User: The target is transcription elongation factor GreAB from Oceanospirillales, possibly just one domain of it: MNKKQLTDQIVSQLQADLEVNIEAANEAREAAVHDESVPETQYDTLGLEASYLAQGQSKRVEELEMNLADYRNMIMREFDQSTALGLSALVTLENEQGEEKHLFIGPAGGGIHIDFESYTVIVITPEAPIGAALIGRHCGDSVALPQGEFEITAVS
The starting binder is a nanobody: QVQLVESGGGLVQAGGTLKLSCAASGSTSGIVLMAWYRQAPGKQRELVASILSLGYTNYADSVKGRFTISKDNAENTLYLRMNSLKPEDTAVYYCKAYSRRDGLFYGYWGQGTQVTVSS

This is the structural model for those sequences.
Amino acid sequence: MNKKQLTDQIVSQLQADLEVNIEAANEAREAAVHDESVPETQYDTLGLEASYLAQGQSKRVEELEMNLADYRNMIMREFDQSTALGLSALVTLENEQGEEKHLFIGPAGGGIHIDFESYTVIVITPEAPIGAALIGRHCGDSVALPQGEFEITAVS
Amino acid sequence: QVQLVESGGGLVQAGGTLKLSCAASGSTSGIVLMAWYRQAPGKQRELVASILSLGYTNYADSVKGRFTISKDNAENTLYLRMNSLKPEDTAVYYCKAYSRRDGLFYGYWGQGTQVTVSS
């Protein structure tokens, strides 16, 4: 199992989002300071909206930088049947119908979907309801999710 | 303000290697993202590779595995090592930097350096 490849893909998506947001913030700033041929009755309205957008995008950039730093600083742990689940765990859940869910407990990026090997992995954080339900559990435990009862059938 | 100066372009035969440099000067402490773009005749400028101040890198699919982006923080110089060059890589290559100042982002371009790959 190569969790490094999984986290590289998560980081790649976060990095792409960060770069998009940096460019968007620059474009919003340029729109706010652009030379205006605007009638006097519309002073600052368009510039104010662009400035507000730029500030919001700058905050999103800061969040993504923190998320990337969290992945850079995360310790990649190994999990087995005796290890309580926590950050960096790759978890397989299975219900009675044999439906599988594959989850990675990451410090950030909740909701990211990664096509990994023959299945899709969903990133969850410890703060999300599913993450909170999994932290501290072990392989073989059952967890109740909105979609029904699942068993933890594999960990790594 | 940030000034960017590219160098290292030239004529090379297919399969060859080039290393581009982009020297950054001015208020460089705020740089958060640097990138290489390229523009072939009649085409729009496209991203080739990027590097974050955190060290993470990203590549266009067309160059992945052949090109390597890197940065020397002590010299404030961005590099692009281009291996296994193809005629399709012929373009003007531009350095770009994004700087953060007072919570805002500013983009800066270099003047570009020509890369020509002959068959």
How does it sit on the target?

Expert: All structures and binding effects here are computational predictions, with no experimental measurements behind them. Numbering runs sequentially along each chain, without an antibody scheme.

The nanobody lies across target helices. In CDR1, Leu33 rests against the target's Glu19 and Ile22. In CDR2, Ser50 hydrogen-bonds to target Glu19, while Tyr56 lies against target Val11 and Leu68. In CDR3, Arg100 forms a salt bridge with target Glu65, and Phe105 covers the target's Ile22, Ala25, Asn26, Ser58 and Val61.

User: Would the binder be expected to bind better or worse after V32I+L33I+L104Y?

Expert: Worse, the predictions say. In CDR1, Ile32 presses on target Ile22, which Val32 only grazes, and Ile33 adds target Leu18 to its neighbours. In CDR3, Tyr104 leans on target Arg29 as leucine does. The added contacts leave the decline unexplained, and the starting design remains the current lead.

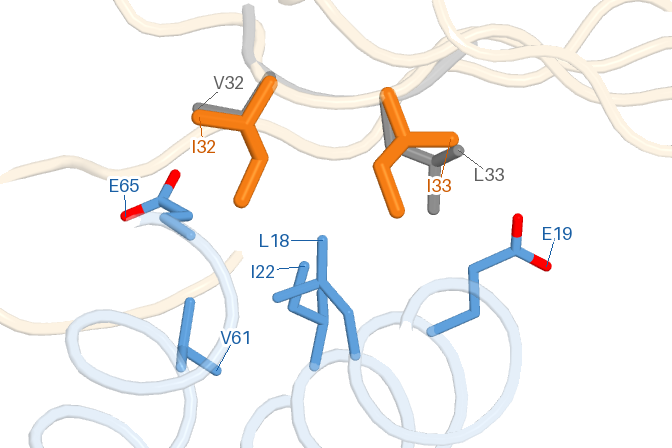
L33I and V32I near target Leu18, Glu19, Ile22 and Glu65, with old side chains gray, new ones orange and target residues blue. In every panel, a dashed line is a polar contact in that particular model; only those that persist from model to model count as bonds in the text.

User: Tell me what L33I alone does to predicted affinity.

Expert: It lowers the predicted affinity, so the current lead stays. Binder Ile33 touches the same target residues as leucine, Glu19 and Ile22, so the contacts give no reason. Isoleucine branches closer to the backbone and may fit this spot less comfortably.

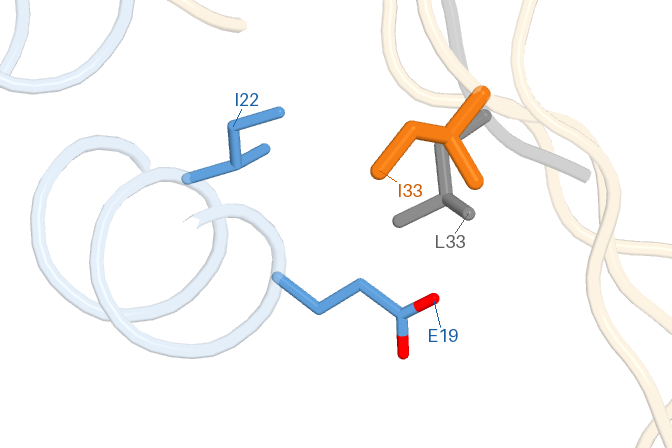
L33I beside target Glu19 and Ile22.

User: Does L54A+Y56F improve affinity for the target?

Expert: Yes, predicted affinity improves, and this becomes the current lead. In CDR2, Ala54 keeps leucine's backbone hydrogen bond to target Arg72. Phe56 gives up tyrosine's hydrogen bonds to the target backbone at Leu68 and Arg72, but still covers Val11 and Leu68 and now lies against Arg72. Binder Asn58 also gains contact with target Ser12 and Gln15. A plain ring may suit this largely greasy patch, though neither change is tested alone.

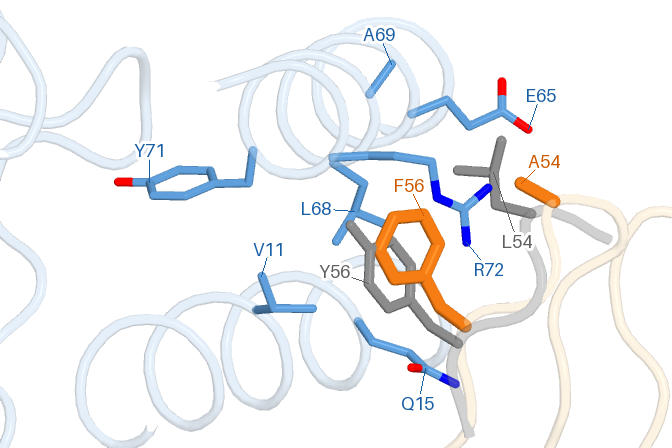
Y56F and L54A among target Val11, Gln15, Leu68 and Arg72.

User: Assess whether S50G+F56V+G107R damages binding.

Expert: It does; predicted binding suffers badly, and the current lead stands. No reliable pose emerges, so the new contacts are unknown. Gly50 cannot make serine's side-chain bond to target Glu19, Val56 lacks the ring, and Arg107 adds bulk where the binder's backbone bonds to target Asn26. Any of these could be responsible.

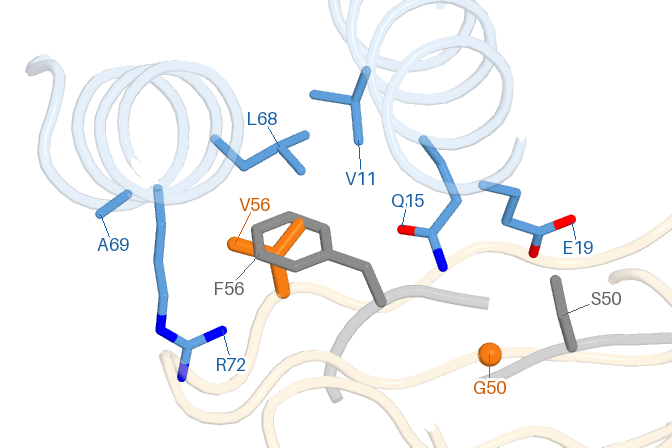
F56V and S50G with target Val11, Gln15, Glu19, Leu68 and Arg72.

User: Would binding be better or worse after L33V+A54L+F56Y?

Expert: Worse, as modelled, so these changes are dropped. Binder Val33 still touches target Glu19 but no longer reaches Ile22. Leu54 adds contact with target Leu68, and Tyr56 regains its bonds to the target backbone while losing its own backbone bond to target Gln15. The shortened side chain at 33, the CDR2 reversions or both may be costly.

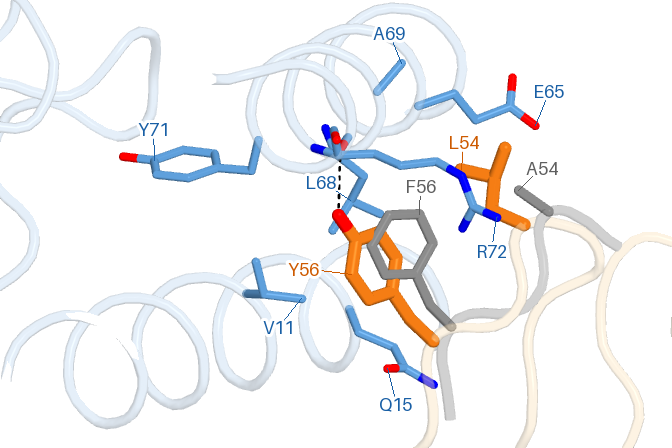
F56Y and A54L near target Val11, Gln15, Leu68 and Arg72.

User: Tell me what F56Q+T57L+L104E does to affinity.

Expert: It lowers predicted affinity sharply, leaving the current lead in place. The variant has no dependable placement on the target. Gln56 puts a polar group where the ring covers target Val11 and Leu68, Leu57 replaces a threonine whose backbone bonds to target Gln15, and Glu104 replaces the leucine against target Arg29. Their separate effects are unknown.

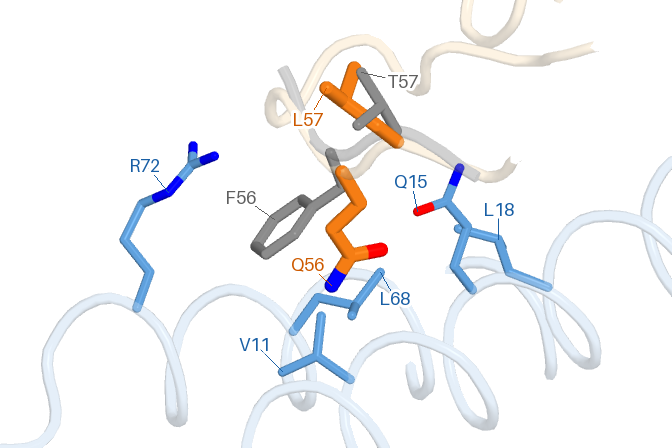
F56Q and T57L, laid onto the earlier design's pose, with target Val11, Gln15, Leu68 and Arg72.

User: Does Y98H improve affinity?

Expert: No, computed affinity drops, and the binder keeps Tyr98. That CDR3 ring spans target Ile22, Glu23 and Asn26. His98 loses Asn26 but hydrogen-bonds to Glu23, which also gains a salt bridge from binder Lys96. Elsewhere, binder Asn58 loses its bond to the backbone of target Ser12. The broader ring seems worth more than the new polar contacts.

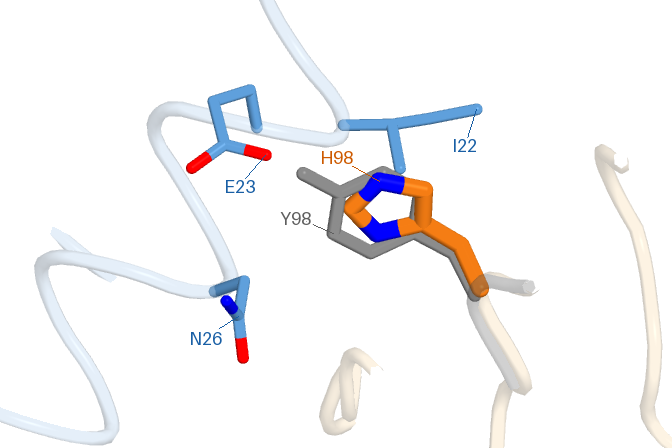
Y98H against target Ile22, Glu23 and Asn26.

User: Assess whether F56H+R100Y damages binding.

Expert: It does, severely, in the prediction, so the current lead is retained. The variant's position on the target is too uncertain to read contacts from. His56 offers a smaller, more polar ring to target Val11 and Leu68, and Tyr100 lacks the charge that pairs with target Glu65. Either could matter.

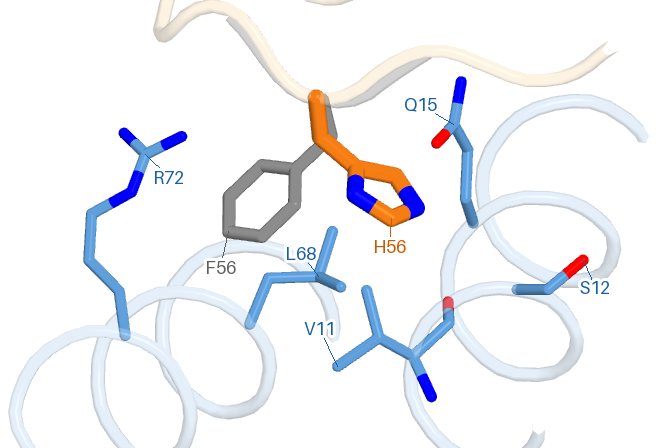
F56H, laid onto the earlier design's pose, near target Val11, Gln15, Leu68 and Arg72.

User: Would the binder bind better or worse after N58Q?

Expert: Better, by prediction, making this the current lead. In CDR2, Gln58 keeps asparagine's hydrogen bonds to the side chain and backbone of target Ser12, and adds a bond to target Gln15. The extra methylene probably lets the amide reach both residues.

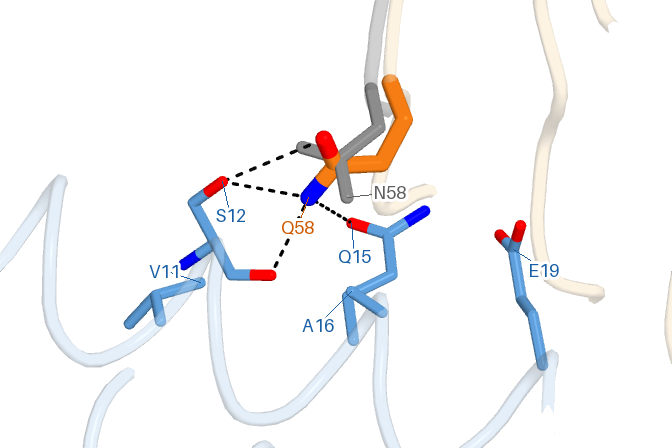
N58Q beside target Ser12, Gln15, Ala16 and Glu19.

User: Tell me what Q58R+S99T+G103Y does to affinity.

Expert: It raises predicted affinity, and all three changes enter the current lead. Binder Arg58 trades glutamine's hydrogen bonds for a salt bridge with target Glu19, lying along Ser12, Gln15 and Ala16. In CDR3, Tyr103 gives up glycine's backbone bond to target Ser58, but bonds to the target's Ser51 and covers its Ala54 and Gln55. Binder Thr99, like serine, makes no lasting contact. The charge pair and the wider coverage are both plausible contributors.

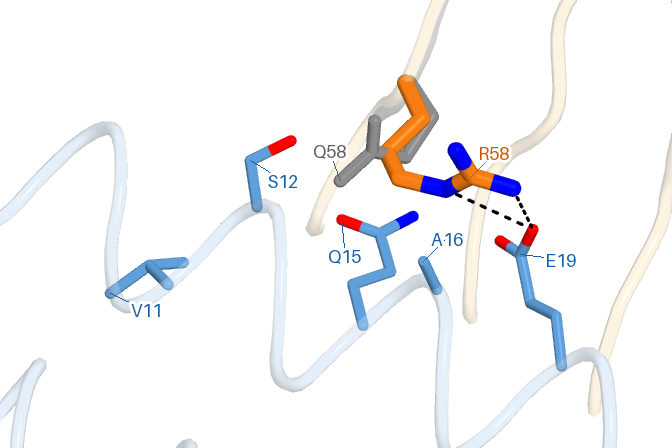
Q58R alongside target Ser12, Gln15, Ala16 and Glu19.

User: Does L33M+R58P+D102R improve affinity?

Expert: No, predicted affinity drops steeply, and none of this is kept. No trustworthy pose is found. Binder Pro58 cannot pair with target Glu19 and may distort the backbone. Met33 alters the side chain against target Ile22, and Arg102 reverses a charge at the interface's edge. The trial cannot separate these effects.

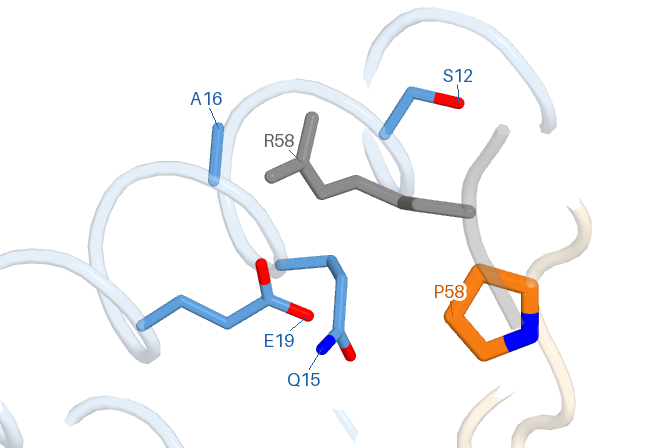
R58P with target Ser12, Gln15, Ala16 and Glu19.

User: Assess whether T57P+Y103G damages binding.

Expert: It does; modelled binding suffers greatly, so the current lead holds. Binder Gly103 recovers its backbone bond to target Ser58 but abandons the target's Ser51, Ala54 and Gln55. Pro57 only brushes target Gln15, as threonine does, yet neighbouring Phe56 loses touch with target Leu68. Proline may disturb CDR2, compounding the loss of the CDR3 ring.

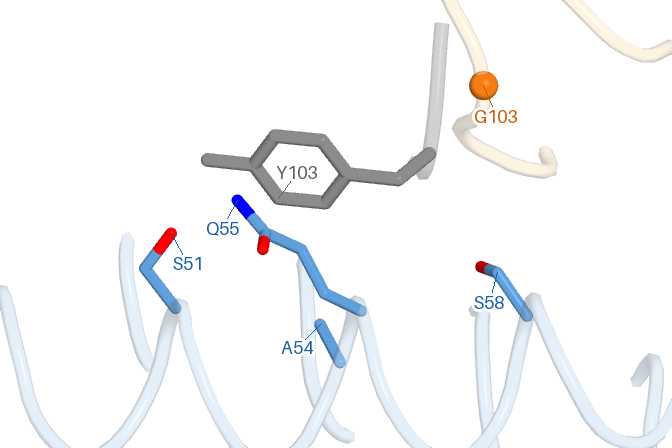
Y103G near target Ser51, Ala54, Gln55 and Ser58.

User: Would binding be better or worse after D102T?

Expert: Neither; it is predicted to be similar, and the current lead keeps Asp102. Aspartate and threonine alike only skim target Ser58, so this CDR3 side chain probably contributes little.

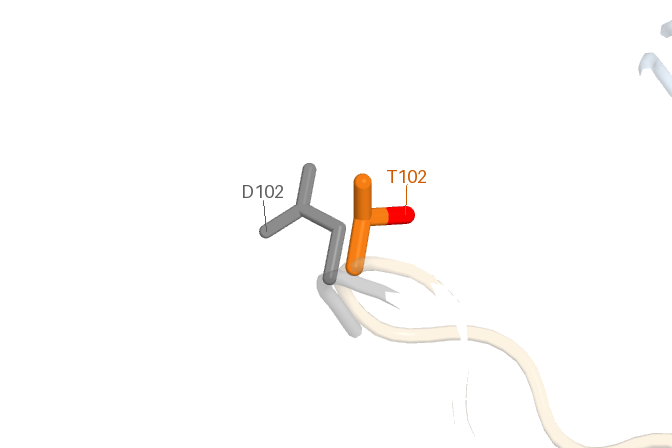
D102T, with no target residue close enough to be drawn.

User: Tell me what F56S does to affinity.

Expert: It lowers computed affinity, so Phe56 stays. Binder Ser56 keeps the backbone bond to target Gln15 and adds a side-chain bond to it, but leaves target Val11, Leu68 and Arg72 uncovered. Binder Ala54 also loses its backbone bond to Arg72. The added polar contact apparently cannot replace the ring's packing.

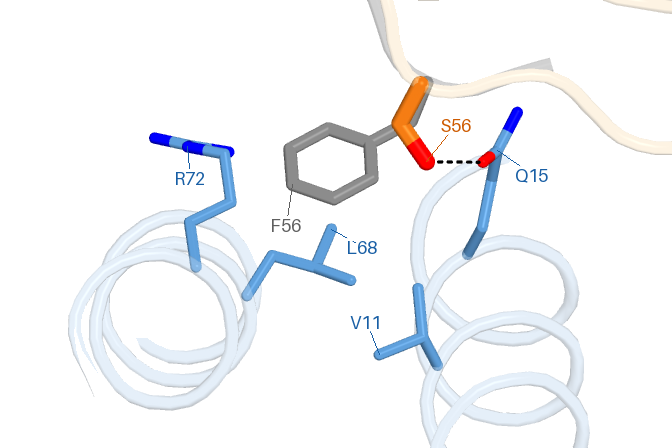
F56S among target Val11, Gln15, Leu68 and Arg72.

User: Does A54V+R100L improve affinity?

Expert: No, predicted affinity falls a long way, and the current lead is unchanged. Binder Val54 preserves the backbone bond to target Arg72. Leu100 loses the salt bridge with target Glu65 and hardly reaches target Ser58. The missing charge pair is the likelier cause, although valine's bulk could contribute.

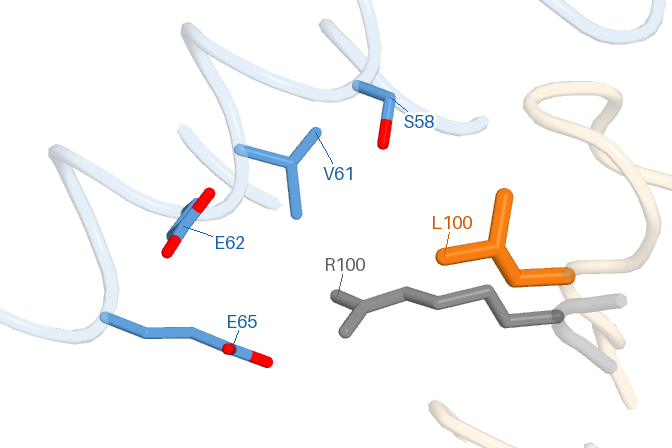
R100L near target Ser58, Val61, Glu62 and Glu65.

User: Assess whether F56L+Y103W+Y106W damages binding.

Expert: It does; predicted binding suffers heavily, and the changes are set aside. Binder Leu56 touches target Val11, Gln15 and Leu68 but misses Arg72, which also loses its bond from binder Ala54. Trp103 still covers the target's Ala54 and Gln55, without tyrosine's bond to Ser51. Trp106 rests on target Arg29 as tyrosine does. Losses at both ends of the interface may add up.

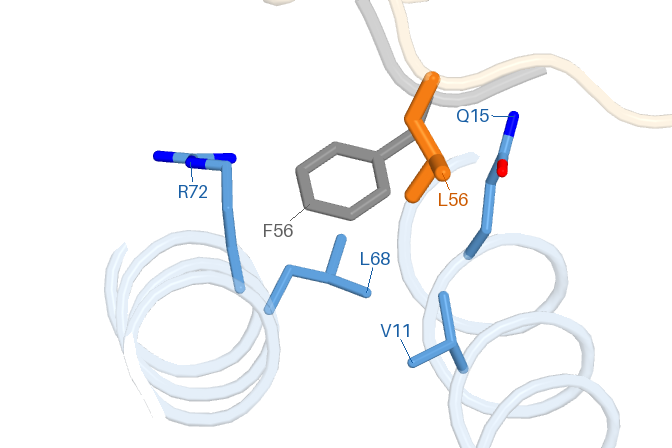
F56L with target Val11, Gln15, Leu68 and Arg72.

User: Would the binder bind better or worse after F56Y+Y103G?

Expert: Worse, according to the prediction, so the current lead remains. Binder Tyr56 hydrogen-bonds to target Arg72 and the backbone of Leu68, but no longer lies against Arg72. Gly103 again trades the target's Ser51, Ala54 and Gln55 for a backbone bond to its Ser58. The decline is milder than with T57P+Y103G, hinting that proline carries a cost of its own in that trial.

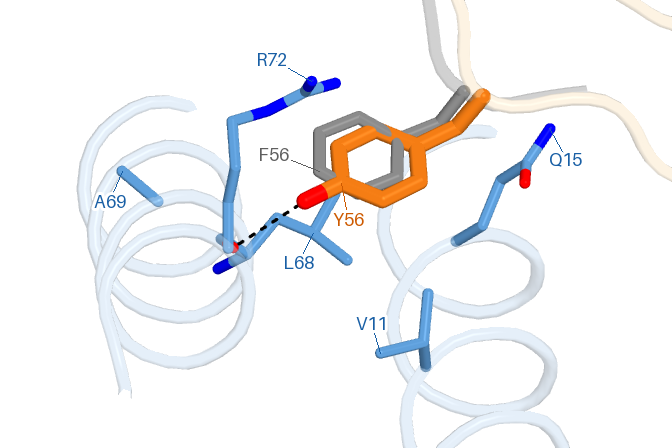
F56Y beside target Val11, Gln15, Leu68 and Arg72.

User: Which design is best overall?

Expert: The one carrying L54A+Y56F+N58R+S99T+G103Y, which has a confidently modelled interface and is predicted to bind far better than the starting design: QVQLVESGGGLVQAGGTLKLSCAASGSTSGIVLMAWYRQAPGKQRELVASILSAGFTRYADSVKGRFTISKDNAENTLYLRMNSLKPEDTAVYYCKAYTRRDYLFYGYWGQGTQVTVSS

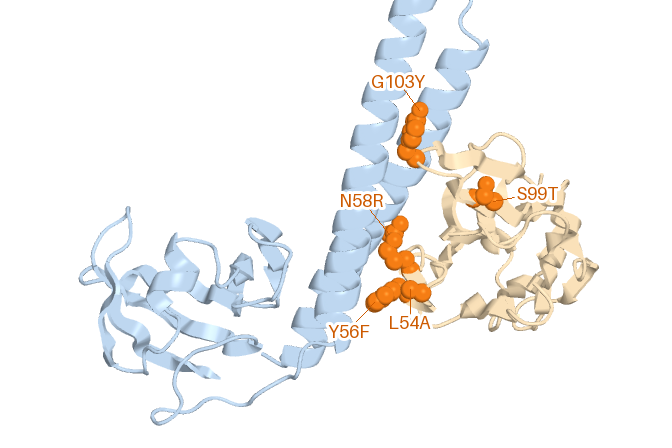
The whole final complex, with the target pale blue, the binder pale orange and side chains that differ from the start as orange spheres.

User: What does this target want from a binder?

Expert: The predictions favor aromatic rings on the helix surfaces, supported by positive charges facing glutamates. The clearest preferences, from single changes, are Phe56 over serine against target Val11, Leu68 and Arg72, Tyr98 over histidine across target Ile22, Glu23 and Asn26, and Leu33 over isoleucine against target Glu19 and Ile22.

At binder position 58, a longer polar side chain is favored: glutamine beats asparagine, and the best design has arginine reaching target Glu19. Combined changes also support Arg100 opposite target Glu65, Tyr103 bonding to target Ser51, and a small Ala54 whose backbone meets target Arg72. Binder Phe105 makes broad contact but is never varied, while position 102 tolerates threonine.

The predictions argue against shrinking the rings, removing the salt bridges or putting proline at binder position 57 or 58, although the evidence on salt bridges and prolines comes only from combined changes. They also discourage giving up a ring's coverage for an extra hydrogen bond, a trade that falls short at both 56 and 98.